Client: Which surface of the target, an acylphosphatase from Bacteria division CPR2, does my minibinder cover?

The target sequence: MVKRLHLLVKGDVRGVFYRHHASKKARDLKLTGRIRNEANGDVSISVEGESDALKDFVDWAWEGSPMAEVADVDTTESEAISEFEDFQII

The starting binder: SEREKILKKIEKLFKNLEKELKKAEKNLNRDTIDDVKDAMNDLMIEFKKVDEETAKKARKIVIDFEDAIAKNDDKLKVLKKFYKKIKKLVEEVQ

This is the structural model for those sequences.
Amino acid sequence: MVKRLHLLVKGDVRGVFYRHHASKKARDLKLTGRIRNEANGDVSISVEGESDALKDFVDWAWEGSPMAEVADVDTTESEAISEFEDFQII
Amino acid sequence: SEREKILKKIEKLFKNLEKELKKAEKNLNRDTIDDVKDAMNDLMIEFKKVDEETAKKARKIVIDFEDAIAKNDDKLKVLKKFYKKIKKLVEEVQ
């Protein structure tokens, strides 16, 4: 079942290649979407794909990149709209 | 000493970063830029072992690099600026 998630990642996640590692993880899981830094220091992610792969991606998002310190991951689910052809860092 | 081992590893990892930067300069694409990021991530882990000030400087350089490489059309200029800043930091810790 294909779904869409929006994740809001809070914590110490800037300057530790969080977006880079997220992109690699998403591609490994065959997920599409995009990731961006928010002005307030949070990281936001829109991601679409198979429900089980999305669960694995959320688990990774809580761990983060090697030097990241993730404090919270707020997840909102919606219907997939096939918005993305790849996973992009913006 | 422990410090000497750390500095030798930093030199080795910096030479690897230089190699990946040269590859990216010849072939600008996602894969070669990702290899630069991976090489820099390894170097950052070692910079953190030196002291907190070095870790903060490295982290600031990475923040600027990640933001610039994501949106700047002149990625070659971004890579060259990044190289200069990392080289200076490597020299400072020697």
């Amino acid at each position: 079942m294909v779904k869409r998630l929006h994740l809001l990642v809070k914590g110490d996640v800037r300057g530790v290649f969080y977006r880079h590692h997220a992109s690699k993880k998403a591609r490994d899981l065959k997920l599409t979407g995009r990731i961006r830094n928010e002005a307030n220091g949070d990281v936001s992610i829109s991601v679409e794909g198979e429900s089980d792969a999305l669960k694995d991606f959320v688990d990774w998002a809580w761990e983060g990149s090697p030097m990241a310190e993730v404090a919270d991951v707020d997840t909102t689910e919606s219907e997939a709209i096939s918005e993305f052809e790849d996973f992009q860092i913006i | 000493s422990e410090r000497e081992k750390i500095l030798k590893k930093i030199e080795k990892l910096f030479k690897n970063l230089e190699k990946e930067l040269k590859k990216a300069e010849k072939n600008l694409n996602r894969d070669t830029i990702d290899d630069v990021k991976d090489a820099m991530n390894d170097l950052m882990i070692e910079f953190k072992k030196v002291d907190e000030e070095t870790a903060k400087k490295a982290r600031k350089i990475v923040i600027d690099f990640e933001d610039a490489i994501a949106k700047n059309d002149d990625k070659l200029k971004v890579l060259k600026k990044f190289y200069k800043k990392i080289k200076k930091l490597v020299e400072e810790v020697q």

Consultant: Its second and third helices cover the target's loop around Arg14, Gly15 and Phe17, the adjoining helix bearing His20 and Lys24, and another loop at Met67. All structures and outcomes here are computed, with no experiment behind them.

Client: The binder's Asp34 rests against the target's His20, and its Glu66 against Phe17. Is a variant with glutamate in place of Asp34 and isoleucine in place of Glu66 predicted to out-bind the start?

Consultant: No, it falls far short. No credible complex emerges, so contacts cannot show which mutation is responsible.

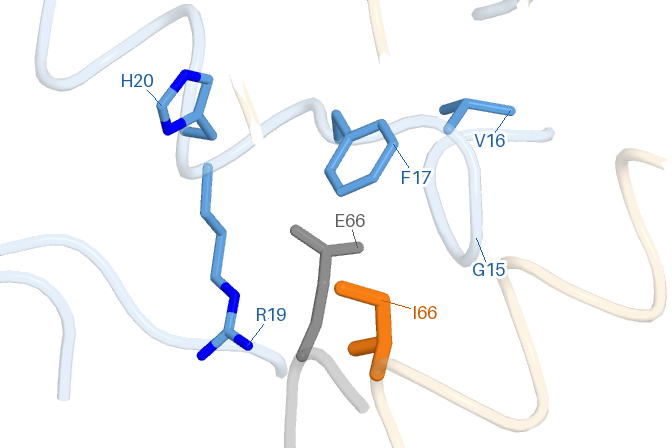
Isoleucine in place of Glu66 near the target's Phe17 and Arg19, with the old side chain gray, the new one orange and target residues blue. In every panel, a dashed line is a polar contact in that particular model; a bond that most other predictions lack is treated as absent in the text.

Client: Asp38, on the second helix, hydrogen-bonds to the target's His20 and forms a salt bridge with Lys24. With tryptophan in place of Asp38, is predicted binding more or less avid?

Consultant: Much less avid. Tryptophan keeps a hydrogen bond to His20 and lies against His20, His21 and Lys24, but the salt bridge goes, and the binder's Arg30 stops leaning on the target's Arg27. Bulk seems a poor substitute for charge here.

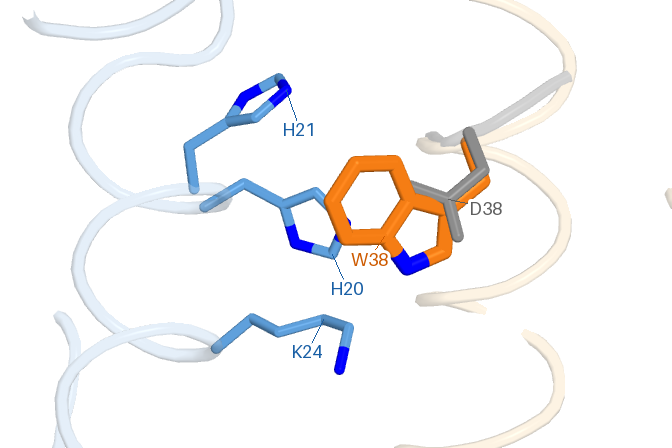
Tryptophan in place of Asp38, with the target's His20, His21 and Lys24.

Client: Lys37 lies across the target's Phe17 and His20, and Glu66 meets Phe17. Do tyrosine in place of Lys37 and leucine in place of Glu66 make a better predicted binder?

Consultant: No, a far poorer one. The new residues touch the same partners, but the binder's Asp67 loses its salt bridge to the target's Arg19. Keeping the packing apparently isn't enough.

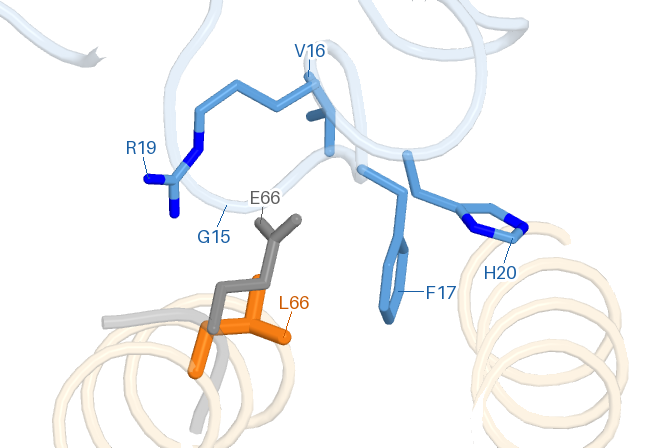
Leucine in place of Glu66, near the target's Phe17 and Arg19.

Client: Asn41 touches the target's Phe17. Arg59, on the third helix, pairs with the target's Asp12, hydrogen-bonds to Arg14's backbone and contacts Gly15. Which way does predicted binding move with aspartate in place of Asn41 and lysine in place of Arg59?

Consultant: Sharply downward. Asp41 trades Phe17 for a hydrogen bond to His21, and Lys59 keeps only Asp12. The binder's Lys48 gains a salt bridge to the target's Glu69, while its Met44 leaves the target's Met67. Either mutation could be costly.

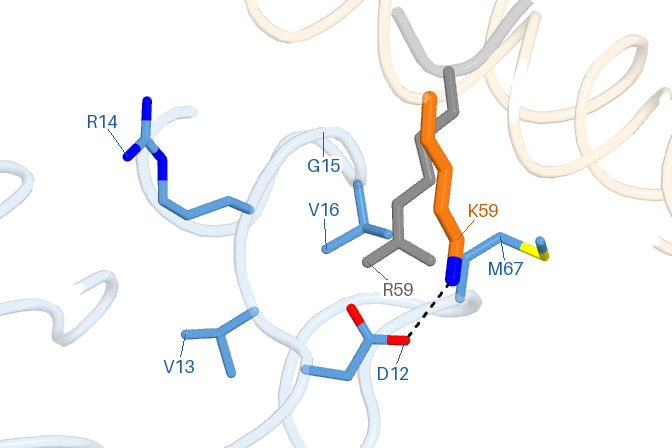
Lysine in place of Arg59, with the target's Asp12, Arg14 and Gly15.

Client: Met44 sits against the target's Met67, and Glu66 against Phe17. Should tyrosine in place of Met44, with valine in place of Glu66, out-bind the start?

Consultant: No, the prediction is far worse, with no reliable docking. Another greasy residue at 66 raises suspicion, but the tyrosine could also be responsible.

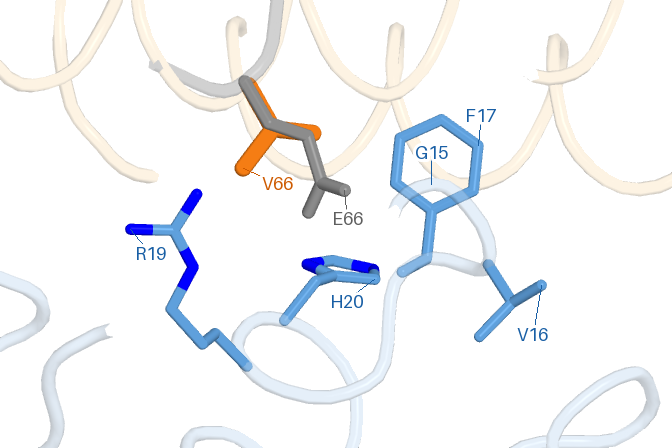
Valine in place of Glu66, laid onto the earlier design's pose near the target's Phe17 and Arg19.

Client: Lys48 also contacts the target's Met67. Is modelled binding more or less avid with arginine in place of Lys48?

Consultant: More avid, and this becomes the working design. Arginine still lies against Met67, while the binder's Ile63 loses touch with the target's Arg14. Its broad, flat tip may cover methionine better, though the contacts don't explain the gain.

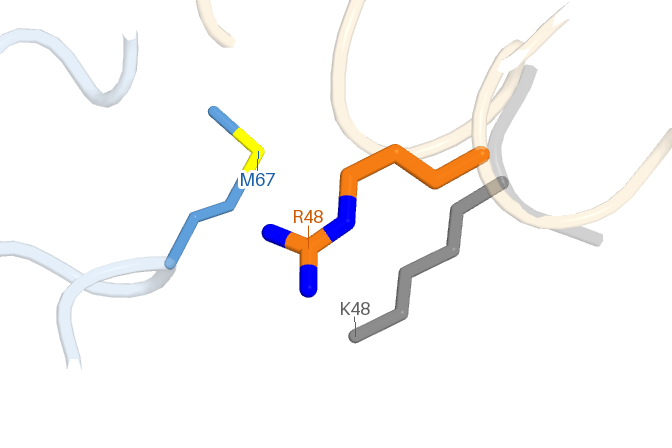
Arginine in place of Lys48, beside the target's Met67.

Client: Asp34 rests on the target's His20. Is the variant with phenylalanine in place of Asp34 a better predicted binder than the working design?

Consultant: No, it is much poorer. The ring reaches His20 and Lys24, and the binder's Ile63 regains Arg14, but its Lys37 comes off Phe17. A small acid may suit this basic stretch of the target better.

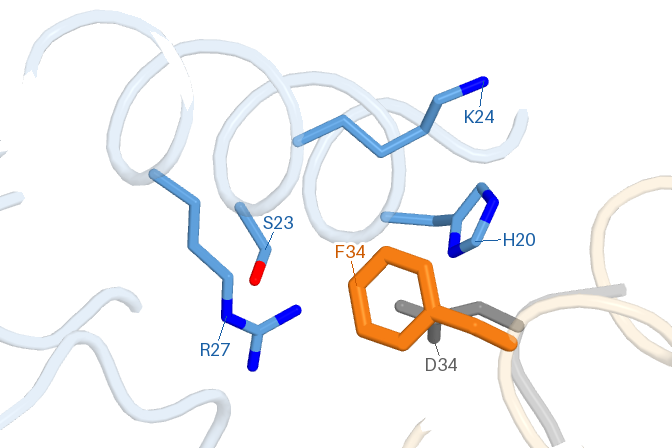
Phenylalanine in place of Asp34, with the target's His20, Lys24 and Arg27.

Client: Val62 touches the target's Gly15 and Phe17. What is the direction of any predicted change with serine in place of Val62?

Consultant: There is essentially none, so valine stays. Serine reaches only Gly15, suggesting that contact with Phe17 from here is dispensable.

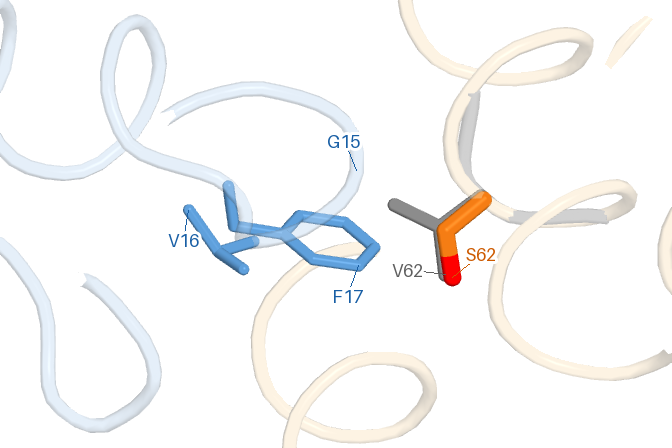
Serine in place of Val62, beside the target's Gly15 and Phe17.

Client: Asp38 holds the target's His20 and Lys24, while Glu66 touches Phe17 and now has a backbone hydrogen bond with Arg19. Can histidine in place of Asp38, plus glutamine in place of Glu66, beat the working design in the predictions?

Consultant: No, the variant falls far short and finds no convincing placement. Removing two acids opposite a basic surface is a plausible cause.

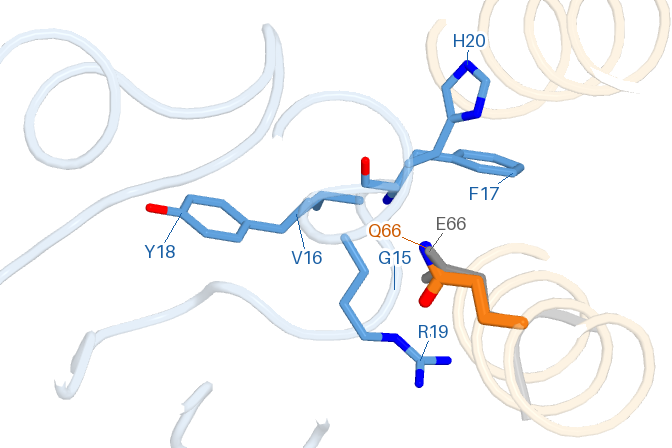
Glutamine in place of Glu66, near the target's Phe17 and Arg19.

Client: Asn41 lies against the target's Phe17. With leucine in place of Asn41, should I expect more or less avid binding?

Consultant: Far less avid, as modelled. Leucine touches Phe17 and His21, and the binder's Ile63 regains Arg14, but its Met44 leaves the target's Met67. That also happens in the aspartate variant, so asparagine may help seat this helix.

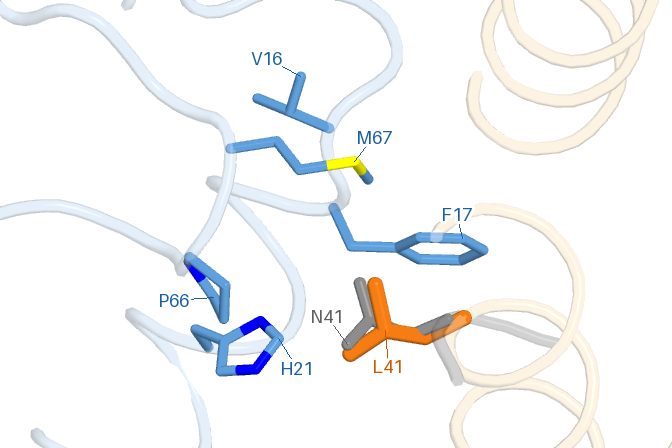
Leucine in place of Asn41, with the target's Phe17, His21 and Met67.

Client: Lys37 spans the target's Phe17 and His20, and Ile63 touches Gly15. Do leucine in place of Lys37 and glutamate in place of Ile63 give a better predicted binder?

Consultant: No, a poorer one. Leucine keeps lysine's partners and Glu63 contacts Arg14 and Gly15, but the binder's Asp67 loses its salt bridge to Arg14. The neighboring acids may compete, although neither mutation is seen alone.

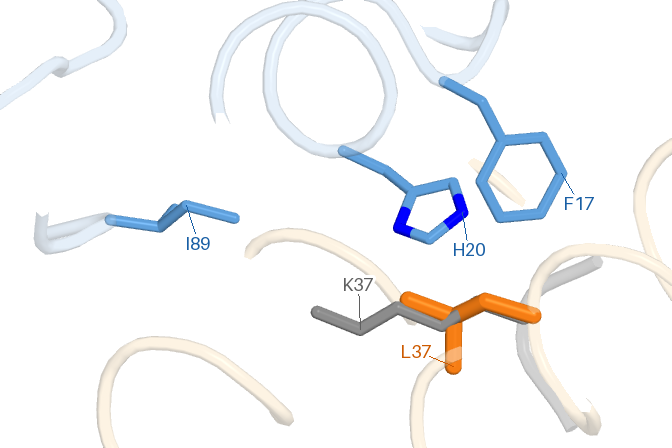
Leucine in place of Lys37, with the target's Phe17 and His20.

Client: Arg59 engages the target's Asp12 and Arg14's backbone, and Ala70 only grazes Arg19, Ile89 and Ile90. Where does predicted binding go with lysine in place of Arg59 and tyrosine in place of Ala70?

Consultant: Upward, making this the working design. Lys59 keeps Asp12, and Tyr70 settles against Arg19 and Ile89. The binder's Glu66 gives up its Phe17 packing and Arg19 bond, and now hydrogen-bonds to the backbone of Gly15 and Phe17. Its Ile63 regains Arg14, while its Asp67 releases Arg19. The ring plausibly fills space that alanine leaves empty, but the credit belongs to the pair.

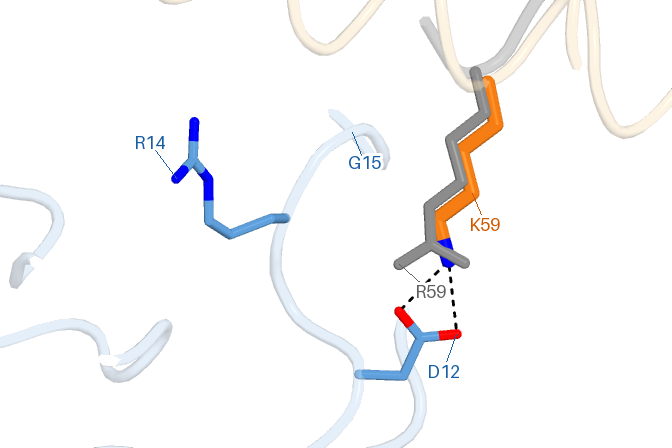
Lysine in place of Arg59, near the target's Asp12 and Arg14.

Client: Asp38 binds the target's His20 and Lys24, and Glu66 that loop backbone. Is valine in place of Asp38, with leucine in place of Glu66, predicted to out-bind the working design?

Consultant: No, it falls far short, without a dependable binding position. Neither side chain can hydrogen-bond or pair with a charge, which probably matters.

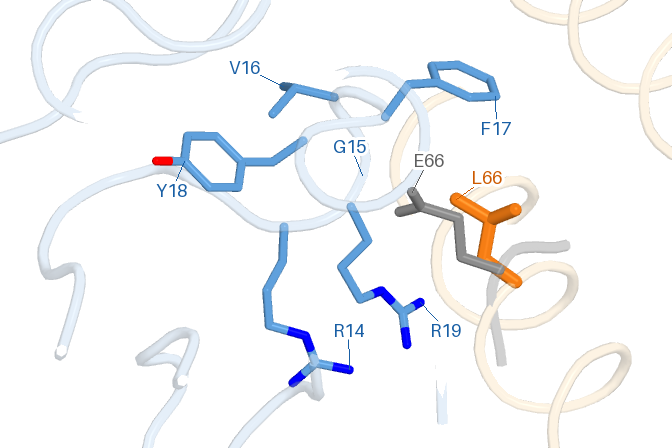
Leucine in place of Glu66, near the target's Gly15, Phe17 and Arg19.

Client: Phe65 leans on the target's Phe17, beside Glu66 and its bonds to the loop. With glutamine in place of both Phe65 and Glu66, is computed binding more or less avid?

Consultant: Much less avid. Gln65 has no lasting partner, and Gln66 merely touches Phe17. The binder's Asp67 switches from Arg14 to Arg19, its Ile63 leaves Arg14, and its Lys59 meets Gly15. The grip on the loop seems to loosen.

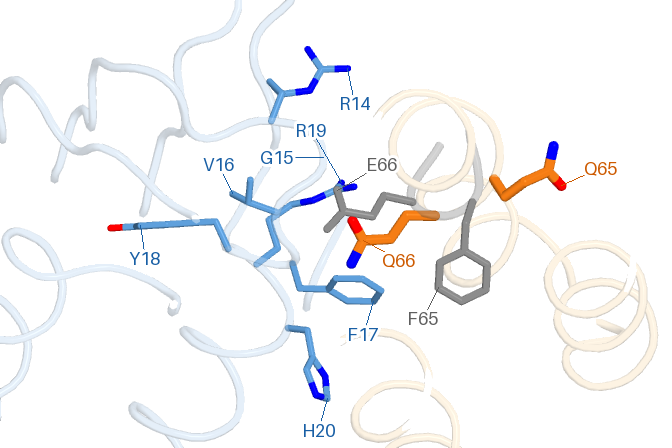
Glutamine in place of both Phe65 and Glu66, near the target's Gly15, Phe17 and Arg19.

Client: Met40 also touches the target's Phe17. Does glutamate in place of Met40 make a better predicted binder?

Consultant: No, they are on par, and methionine stays. Glutamate still meets the ring, perhaps through the carbon portion of its side chain.

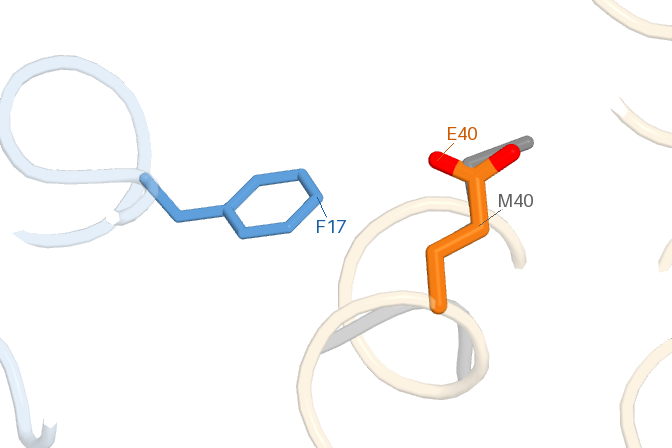
Glutamate in place of Met40, beside the target's Phe17.

Client: Glu66 bonds to the backbone of the target's Gly15 and Phe17. Which way does predicted binding shift with just glutamine in place of Glu66?

Consultant: Steeply downward. Glutamine touches Phe17 without those bonds. The binder's Met40 leaves Phe17, and its Ile63 and Asp67 both lose Arg14. Since the shape hardly changes, the charge probably matters: a carboxylate accepts hydrogen bonds from backbone NH groups especially well. This mutation alone could account for the drop in the double-glutamine variant.

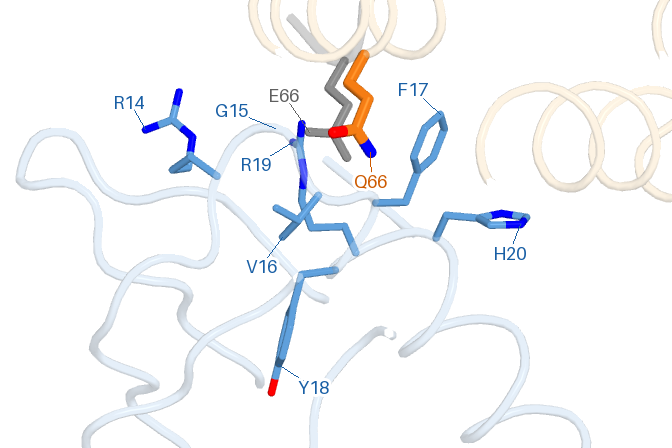
Glutamine in place of Glu66, with the target's Arg14, Gly15 and Phe17.

Client: Arg48 covers the target's Met67 and now hydrogen-bonds to its backbone. Can histidine in place of Arg48 out-bind the working design in the predictions?

Consultant: No, it ties, so arginine stays. Histidine keeps the packing without the hydrogen bond, and the binder's Met44 slips off Met67. A flat group may be what counts, which would also fit arginine's advantage over lysine.

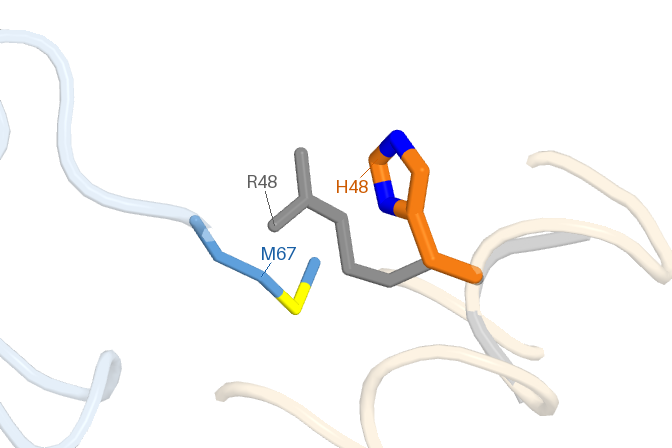
Histidine in place of Arg48, beside the target's Met67.

Client: Which design is best overall?

Consultant: The one with arginine in place of Lys48, lysine in place of Arg59 and tyrosine in place of Ala70. It has a confidently modelled interface and is predicted to bind better than the start.

Its sequence: SEREKILKKIEKLFKNLEKELKKAEKNLNRDTIDDVKDAMNDLMIEFRKVDEETAKKAKKIVIDFEDAIYKNDDKLKVLKKFYKKIKKLVEEVQ

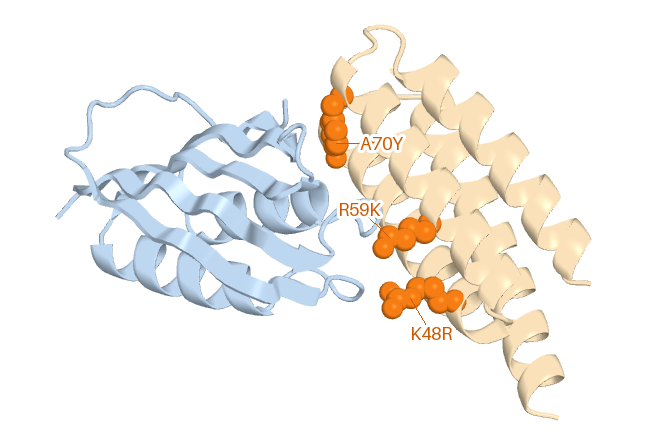
The whole final complex, with the target pale blue, the binder pale orange and side chains that differ from the start as orange spheres.

Client: What does this target want from a binder?

Consultant: The predictions favor acids facing its loop and basic helix: Glu66 at the backbone of Gly15 and Phe17, Asp38 at His20 and Lys24, and Asp34 at His20. They also favor keeping the small, neutral Asn41 beside Phe17, and a flat arginine or histidine at 48 over the target's Met67. Lys59 at Asp12 and an aromatic Tyr70 against Arg19 and Ile89 are favored as a pair. Position 40 tolerates glutamate, and 62 serine.

They argue against aromatic bulk at 34 or 38, leucine at 41, and neutralizing 66, where every variant with a replacement fares far worse. Extra hydrophobic contact does not appear to repay the loss of a well-placed polar group.